Scientist: The target is a DUF4259 domain-containing protein from unclassified Bacteroidota: MTNSTFSNFESETTATFTEDLIVNGYGLIAIALETIIDDAENADIISCEEALLSSEIIAAATGNPAHDFPGDLLEWMHTHIPQGSAEHANLLEMREKAADAIDNIVTNSELRELWEDTNSFSEWFDAQVALQKRILE

The starting design is an 89-residue minibinder: SELAYLIGKVLQLIRAFRYYLERVDSAEGERLYARAKELKDALTEYVNSGDREMQRELAREAYAFIPEAKAVIRELQGRARALRKAAAR

In silico complex, binder last:
């Protein structure tokens, strides 16, 4: 049973961002978060989705992956961002930035506008609140 | 590296162009989308090369392209948002 019908991993952005991440490295996570922090109100829907996916990766790095976190991505993280590495520490240092990006997206963004027009808005919103809690716990 | 960072920035632009060009027509958007893909390929070709002169030239091109592309994406975004709001009640 799922506790939500919404998943950040269901977007088309998931496949392309994940491929880019694997090919180009984890530095894309910082780029995704900084894009939202620098221009949240005007950030495009894709940038918002990339920041939420990056936040899911940070939650996984803290030991709190989503229940539907892709297995191959988790394996990739264990290989390339292992506990004790500088890469892992850098992700943990971004937890507050990820929480801020989530706040910006759920409060005022084109992505929020898109979901407000659907029957799934509360599920989307609650998923992002839960994500933020998983990052900070 | 600097080129790896720029590849990441250009990839963001490519994904955004693909999304908005499916929703609004723009000849300028299509041209910049094509340029973004060409630039990404060039950056990728040289990111691990020893050709420092080409790396500097590509970085300069990317730094000039990014704000130009972002401005067009914001225009497309505004048109797409307006169409969506007009359809909503």
């Amino acid at each position: 049973m799922t506790n939500s019908t919404f998943s950040n991993f269901e977007s088309e952005t998931t496949a392309t961002f994940t491929e880019d991440l694997i090919v180009n490295g984890y530095g894309l996570i910082a780029i995704a978060l900084e894009t939202i922090i620098d221009d949240a109100e005007n950030a495009d829907i894709i940038s918002c989705e990339e920041a939420l996916l990056s936040s899911e990766i940070i939650a996984a790095a803290t030991g709190n992956p989503a229940h539907d976190f892709p297995g191959d991505l988790l394996e990739w993280m264990h290989t390339h961002i292992p506990q004790g590495s500088a890469e892992h520490a850098n992700l943990l240092e971004m937890r507050e930035k990820a929480a801020d990006a989530i706040d910006n997206i759920v409060t005022n963004s084109e992505l929020r506008e898109l979901w407000e027009d659907t029957n799934s808005f509360s599920e989307w919103f609650d998923a992002q609140v839960a994500l933020q809690k998983r990052i900070l716990e | 590296s600097e080129l790896a960072y720029l590849i990441g920035k250009v990839l963001q632009l490519i994904r955004a162009f693909r999304y908005y060009l499916e929703r609004v027509d723009s000849a300028e958007g299509e041209r910049l989308y094509a340029r973004a893909k060409e630039l990404k390929d060039a950056l990728t070709e040289y990111v691990n090369s020893g050709d420092r002169e080409m790396q500097r030239e590509l970085a300069r091109e990317a730094y000039a392209f990014i704000p130009e592309a972002k401005a067009v994406i914001r225009e497309l975004q505004g048109r797409a948002r307006a169409l969506r709001k007009a359809a909503a009640r």

Where do they meet?

Colleague: Binder helices 1 and 3 cover an acidic surface that includes the target's Asp20, Asp44, Glu50, Glu110 and Glu113, with hydrophobic patches at Ile31, Ile45 and Ile46. Every structure and change in binding here comes from computation, not measurement.

Scientist: The binder's Leu11, in helix 1, rests against target Asp20. Would p.Leu11Thr outcompete the starting design?

Colleague: No, it is predicted to lose badly. Threonine still reaches Asp20, while binder Lys9 gains target Ile31 and binder Gln77 loses some contact with Glu110. A smaller, beta-branched residue may suit the helix less well, but the contacts hardly explain such a drop.

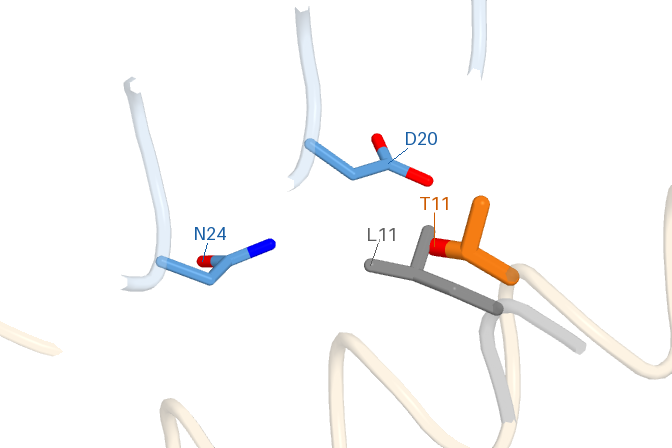
The p.Leu11Thr site near Asp20 and Asn24, with the old side chain gray, the new one orange and target residues blue. Throughout, dashed lines are the polar contacts of just the one model drawn; the discussion ignores those that don't recur across predictions.

Scientist: In helix 3, Arg84 forms salt bridges with target Glu110 and Glu113 and touches Leu114. What's the binding outcome of p.Arg84Lys?

Colleague: A large predicted reduction. Lysine keeps Leu114 but trades both glutamates for Asp117. Charge alone seems insufficient, and arginine's broad guanidinium group is probably what spans the pair.

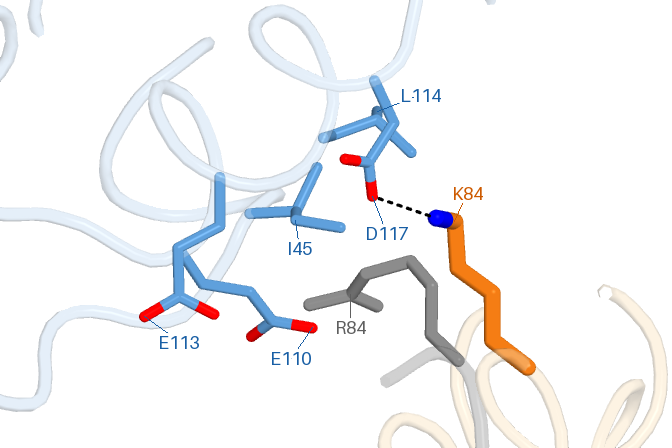
The p.Arg84Lys mutation with target Glu110, Glu113, Leu114 and Asp117.

Scientist: One turn earlier, Arg81 lies against target Glu110 and pairs with Glu113. Excuse the basic question, but what does p.Arg81His do to affinity?

Colleague: It reduces the predicted affinity. Histidine only grazes those glutamates, and other contacts rearrange, with binder Tyr20 and Gln77 each losing a hydrogen bond. It is likely too short and too weakly charged to replace arginine.

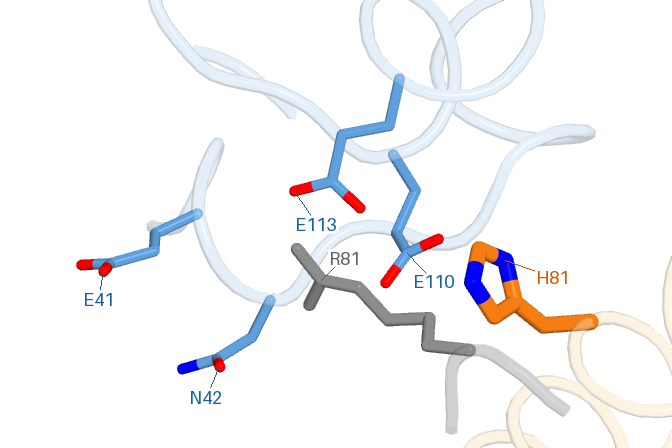
The p.Arg81His mutation near target Glu110 and Glu113.

Scientist: Ala88, at the end of helix 3, has no steady target contact. What is the net effect of p.Ala88Leu?

Colleague: A net gain in predicted binding, so this candidate becomes the current lead. Leucine reaches target Asp117, probably extending the interface where alanine falls short.

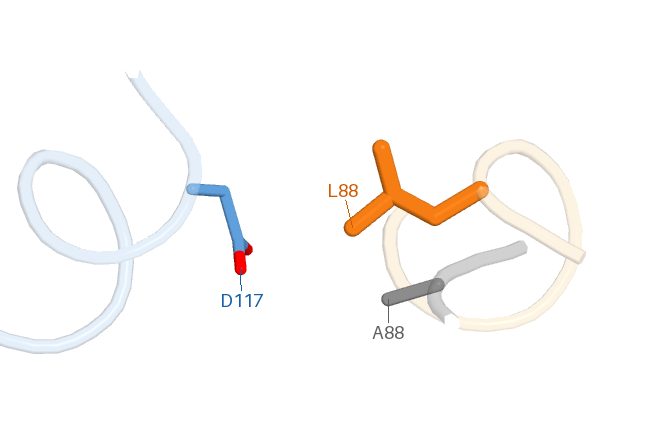
The p.Ala88Leu mutation beside target Asp117.

Scientist: In helix 1, Arg15 bridges target Asp20 and Glu50 and touches Thr16. Would p.Arg15Ala outcompete the current lead?

Colleague: No, it would plausibly lose by a wide margin. The prediction finds no reliable binding arrangement. Alanine offers neither reach nor charge, which suggests the two salt bridges anchor the binder.

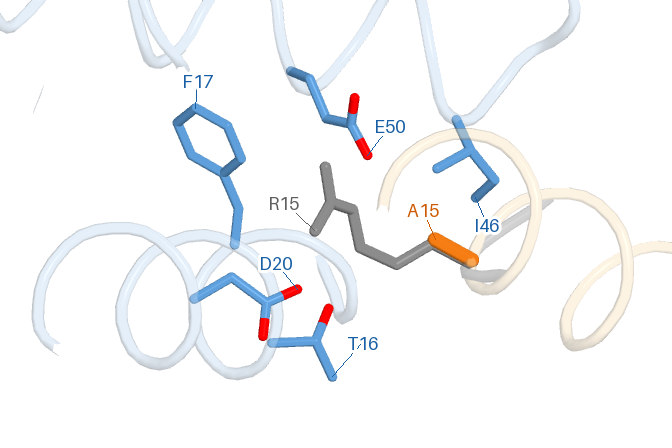
The p.Arg15Ala variant overlaid on the earlier design's pose, with target Thr16, Asp20 and Glu50.

Scientist: Gln12 lies against target Ile31 and hydrogen-bonds to Thr35. What's the outcome of p.Gln12Arg?

Colleague: A steep reduction in modelled binding. Arginine pairs with target Asp44 and bonds to Ser47, but leaves Ile31 and touches Thr35 without the hydrogen bond. Binder Gln77 also loses its bond to the Asn42 backbone. The new salt bridge apparently cannot make up for glutamine's fit.

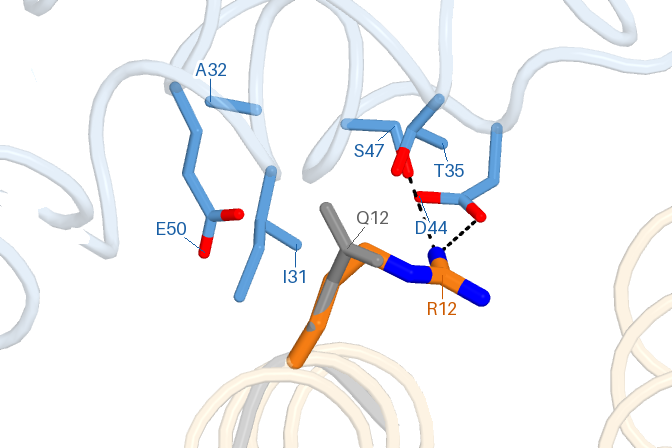
The p.Gln12Arg mutation among target Ile31, Thr35, Asp44 and Ser47.

Scientist: Tyr19 sits on target Ile45 and Ile46. What does p.Tyr19Asp do to affinity?

Colleague: It sharply reduces the predicted affinity, and no dependable pose emerges. Replacing a ring with a short acid probably uncovers the isoleucines while adding negative charge to an interface with an acidic partner.

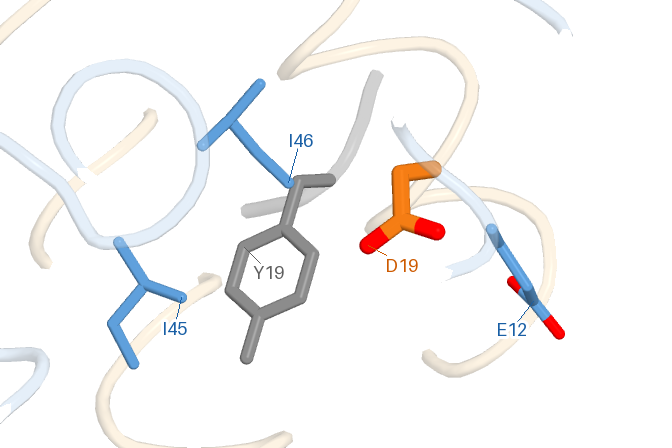
The p.Tyr19Asp mutation with target Ile45 and Ile46.

Scientist: Gly8, in helix 1, only brushes target Leu28 and Ile31. What is the net effect of p.Gly8Lys?

Colleague: A heavy net loss in computed binding. Lysine contacts target Asn24, Gly27, Leu28 and Ile31, and bonds to the Asn24 backbone. More contact need not help: glycine may allow a close approach that a long, charged side chain obstructs.

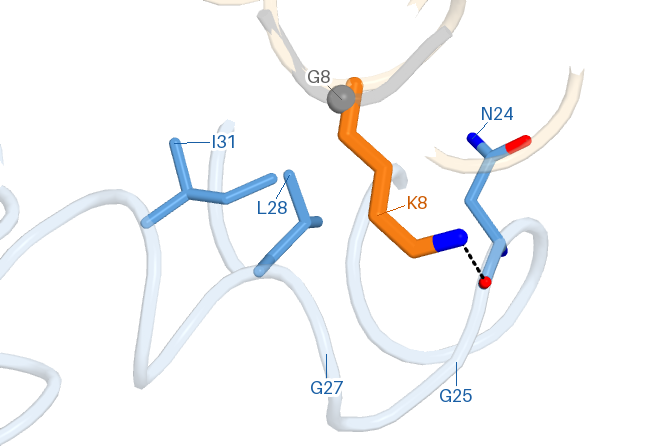
The p.Gly8Lys mutation with target Asn24, Gly27, Leu28 and Ile31.

Scientist: Next door, Lys9 has faint contact with target Ile31 and Thr35. Would p.Lys9Asn outcompete the current lead?

Colleague: Plausibly not; they look evenly matched in the prediction. Asparagine just skims Ile31, and binder Gln12 gains a hydrogen bond to Glu50. Position 9 seems peripheral, and the lead keeps lysine.

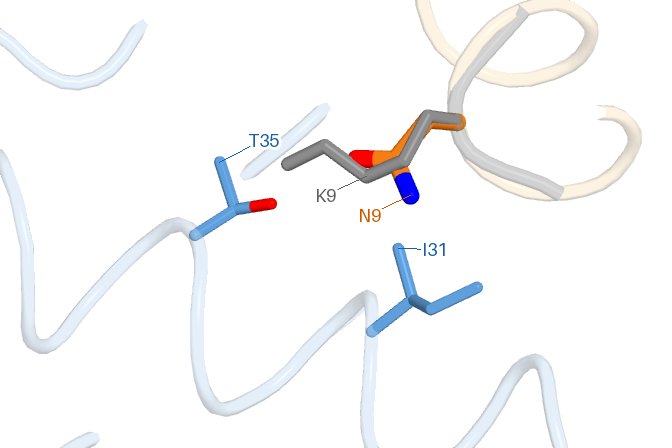
The p.Lys9Asn mutation near target Ile31 and Thr35.

Scientist: Back to Gln12, with its contacts to target Ile31 and Thr35. What's the outcome of p.Gln12Glu?

Colleague: A large predicted reduction. Glutamate keeps the Thr35 bond but loses Ile31 and brings its charge close to target Glu50, where repulsion is likely. Since arginine also fails, a neutral amide seems the better fit.

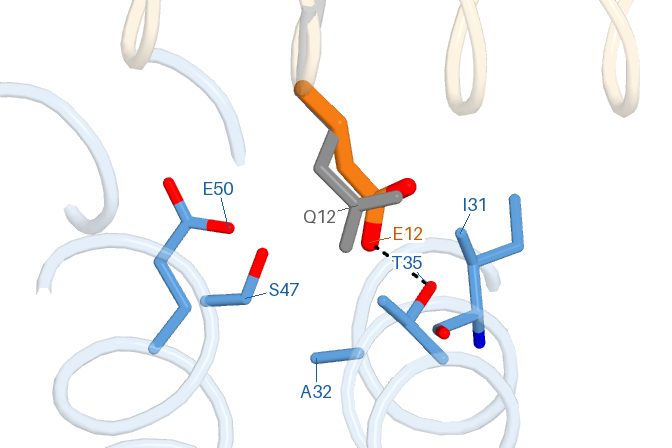
The p.Gln12Glu mutation with target Ile31, Thr35 and Glu50.

Scientist: Lys85, in helix 3, grazes target Glu113. What does p.Lys85Arg do to affinity?

Colleague: It leaves the predicted affinity about where it is, so lysine stays. Arginine forms a salt bridge with Glu113, but that may add little when binder Arg81 and Arg84 already serve that glutamate.

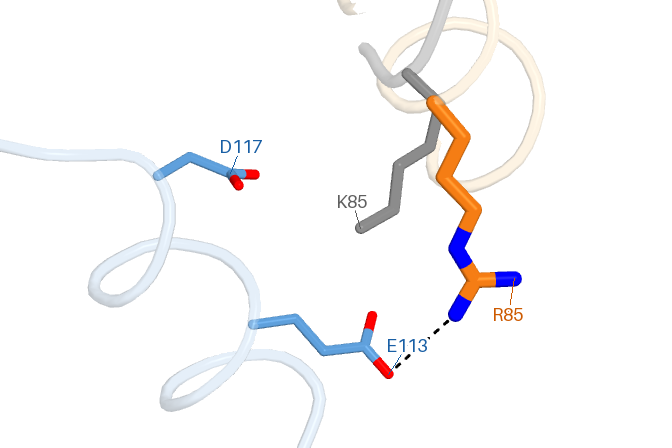
The p.Lys85Arg mutation near target Glu113 and Asp117.

Scientist: Consider Arg15 again, which pairs with target Asp20 and Glu50. What is the net effect of p.Arg15Tyr?

Colleague: A severe net loss in predicted binding, with no trustworthy pose. Neither small alanine nor bulky tyrosine substitutes, so the need is probably for positive charge that reaches both acids.

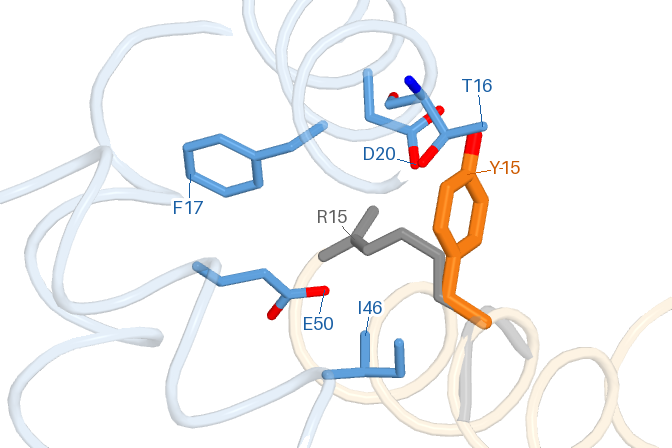
The p.Arg15Tyr variant overlaid on the earlier design's pose, with target Asp20 and Glu50.

Scientist: Ala16, in helix 1, scarcely meets target Asp44 and Ile46. Would p.Ala16Lys outcompete the current lead?

Colleague: Yes, the prediction says it would, and it becomes the lead, retaining Leu88. Lysine lies along target Asp44, Ile46 and Ser47, forming a salt bridge with the aspartate and a hydrogen bond with the serine. Binder Lys9 also settles against Ile31. The longer side chain likely fills space that alanine leaves empty.

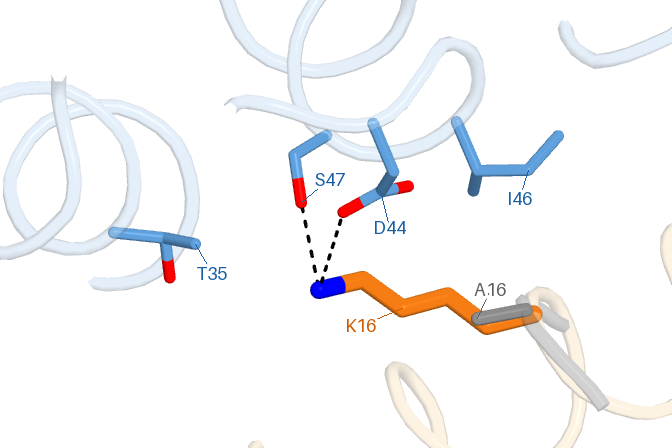
The p.Ala16Lys mutation with target Asp44, Ile46 and Ser47.

Scientist: Gln77, in helix 3, hydrogen-bonds to target Asn42 and Glu110 and touches Asp44. What's the outcome of p.Gln77Tyr?

Colleague: No meaningful shift is predicted, so glutamine stays. Tyrosine rests against Asp44 and Glu110 without those bonds. Meanwhile, binder Tyr5 and Lys9 engage target Glu34, and Lys16 bonds to the Asn42 backbone, which may compensate.

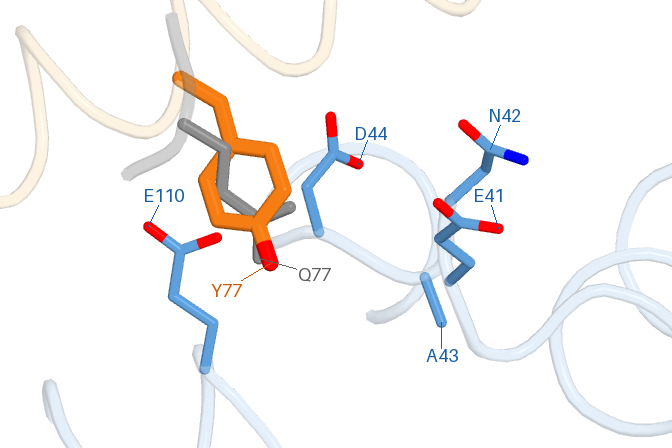
The p.Gln77Tyr mutation with target Asn42, Asp44 and Glu110.

Scientist: The lead's Lys16 pairs with target Asp44, touches Ile46 and bonds to Ser47. What does p.Lys16Ile do to affinity?

Colleague: It leaves the modelled affinity essentially alone, and the lead stands. Isoleucine keeps contact with Asp44 and Ile46 but makes neither polar bond, while binder Gln77 gains a bond to the Ala43 backbone. Filling this space may matter more than charge.

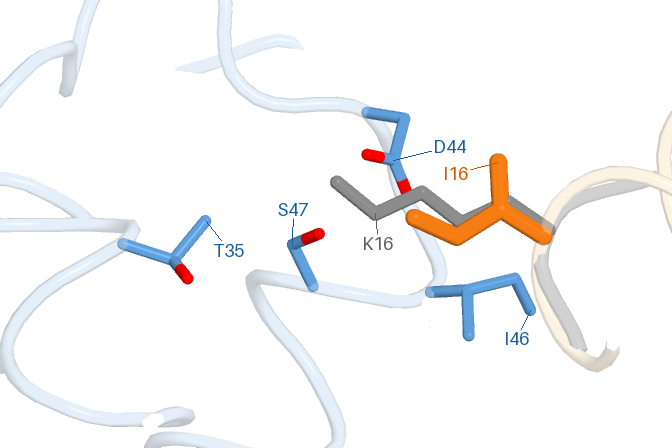
The p.Lys16Ile mutation with target Asp44, Ile46 and Ser47.

Scientist: In the current lead, Arg74 of helix 3 only skims target Asp39 and Asn42. What is the net effect of p.Arg74Lys?

Colleague: No net effect on predicted binding, so arginine stays. Lysine forms a salt bridge with Asp39, but binder Lys85 loses one with Glu113. The two changes may offset each other.

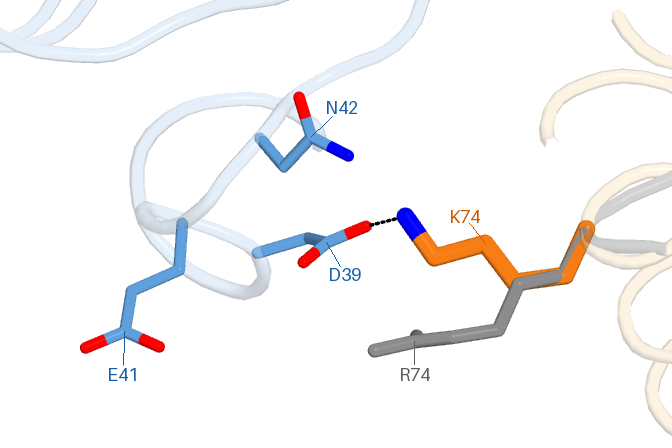
The p.Arg74Lys mutation near target Asp39 and Asn42.

Scientist: Returning to Lys16, against target Asp44, Ile46 and Ser47, would p.Lys16Arg outcompete the current lead?

Colleague: Plausibly not; the prediction has them level, and lysine stays. Arginine preserves the salt bridge, the hydrogen bond and the Ile46 contact, and binder Tyr20 adds contact with Glu110. All three larger residues reach Asp44 and Ile46, which likely explains their similar showing.

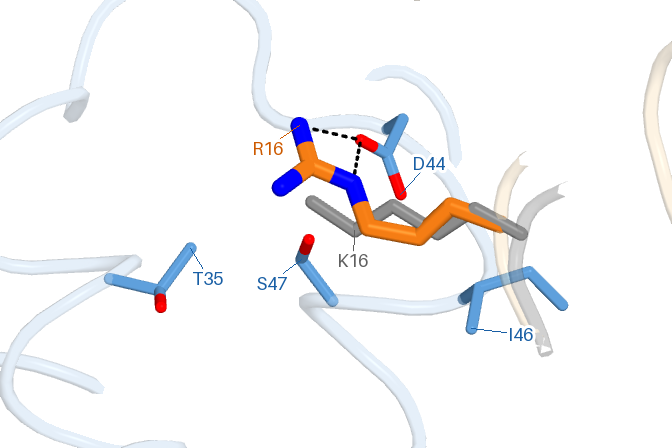
The p.Lys16Arg mutation with target Asp44, Ile46 and Ser47.

Scientist: Tyr20, in helix 1, touches target Asp44 and hydrogen-bonds to Glu110 and the Ile45 backbone. What's the outcome of p.Tyr20Lys?

Colleague: No meaningful shift in computed binding, so tyrosine stays. Lysine exchanges those contacts for a salt bridge with Asp44. Binder Tyr5 and Lys9 pick up target Glu34, and Lys16 bonds to the Asn42 backbone, perhaps balancing the losses.

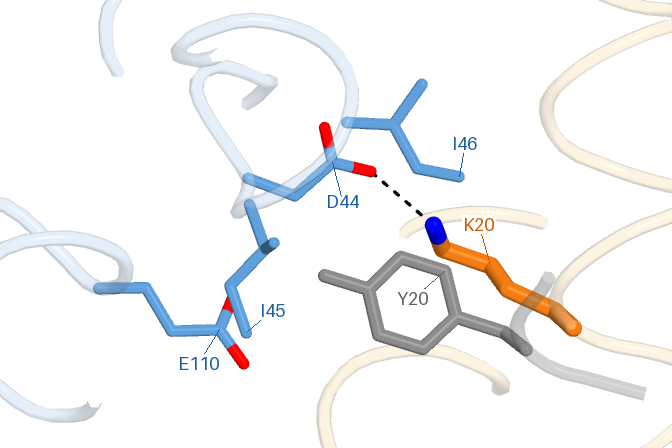
The p.Tyr20Lys mutation with target Asp44, Ile45 and Glu110.

Scientist: Which design comes out best overall?

Colleague: The one carrying p.Ala88Leu and p.Ala16Lys. It is predicted to bind far better than the start, with a confidently modelled interface. Its sequence is: SELAYLIGKVLQLIRKFRYYLERVDSAEGERLYARAKELKDALTEYVNSGDREMQRELAREAYAFIPEAKAVIRELQGRARALRKAALR

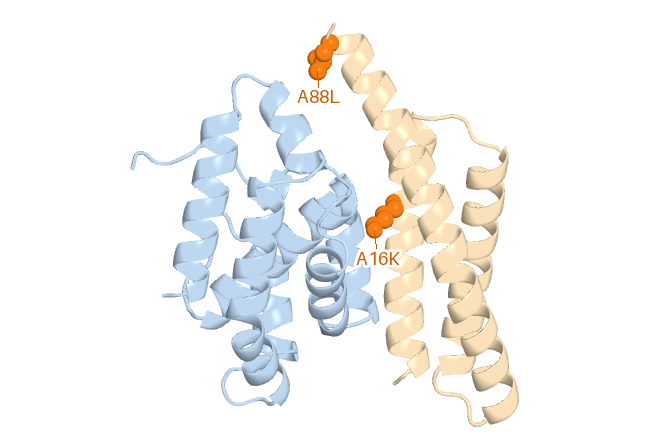
The final complex, with the target pale blue, the binder pale orange and the side chains from p.Ala16Lys and p.Ala88Leu as orange spheres.

Scientist: So what does this target want from a binder?

Colleague: The predictions favor arginines placed to meet its acids: binder Arg15 between Asp20 and Glu50, Arg84 across Glu110 and Glu113, and Arg81 at Glu113. They also favor aromatic Tyr19 over the target's Ile45 and Ile46, neutral Gln12 at Thr35, leucine at position 11 and tiny glycine at position 8.

The predicted gains come from replacing alanines that make little contact: leucine at binder position 88 reaches Asp117, and lysine, arginine or isoleucine at 16 covers Asp44 and Ile46. Positions 9, 20, 74, 77 and 85 tolerate the one substitution tried at each.

The predictions argue against replacing the anchoring arginines, putting acids at 12 or 19, and crowding position 8. Even against this acidic surface, added positive charge can hurt, as at 8 and 12, so the side chain must first fit its place.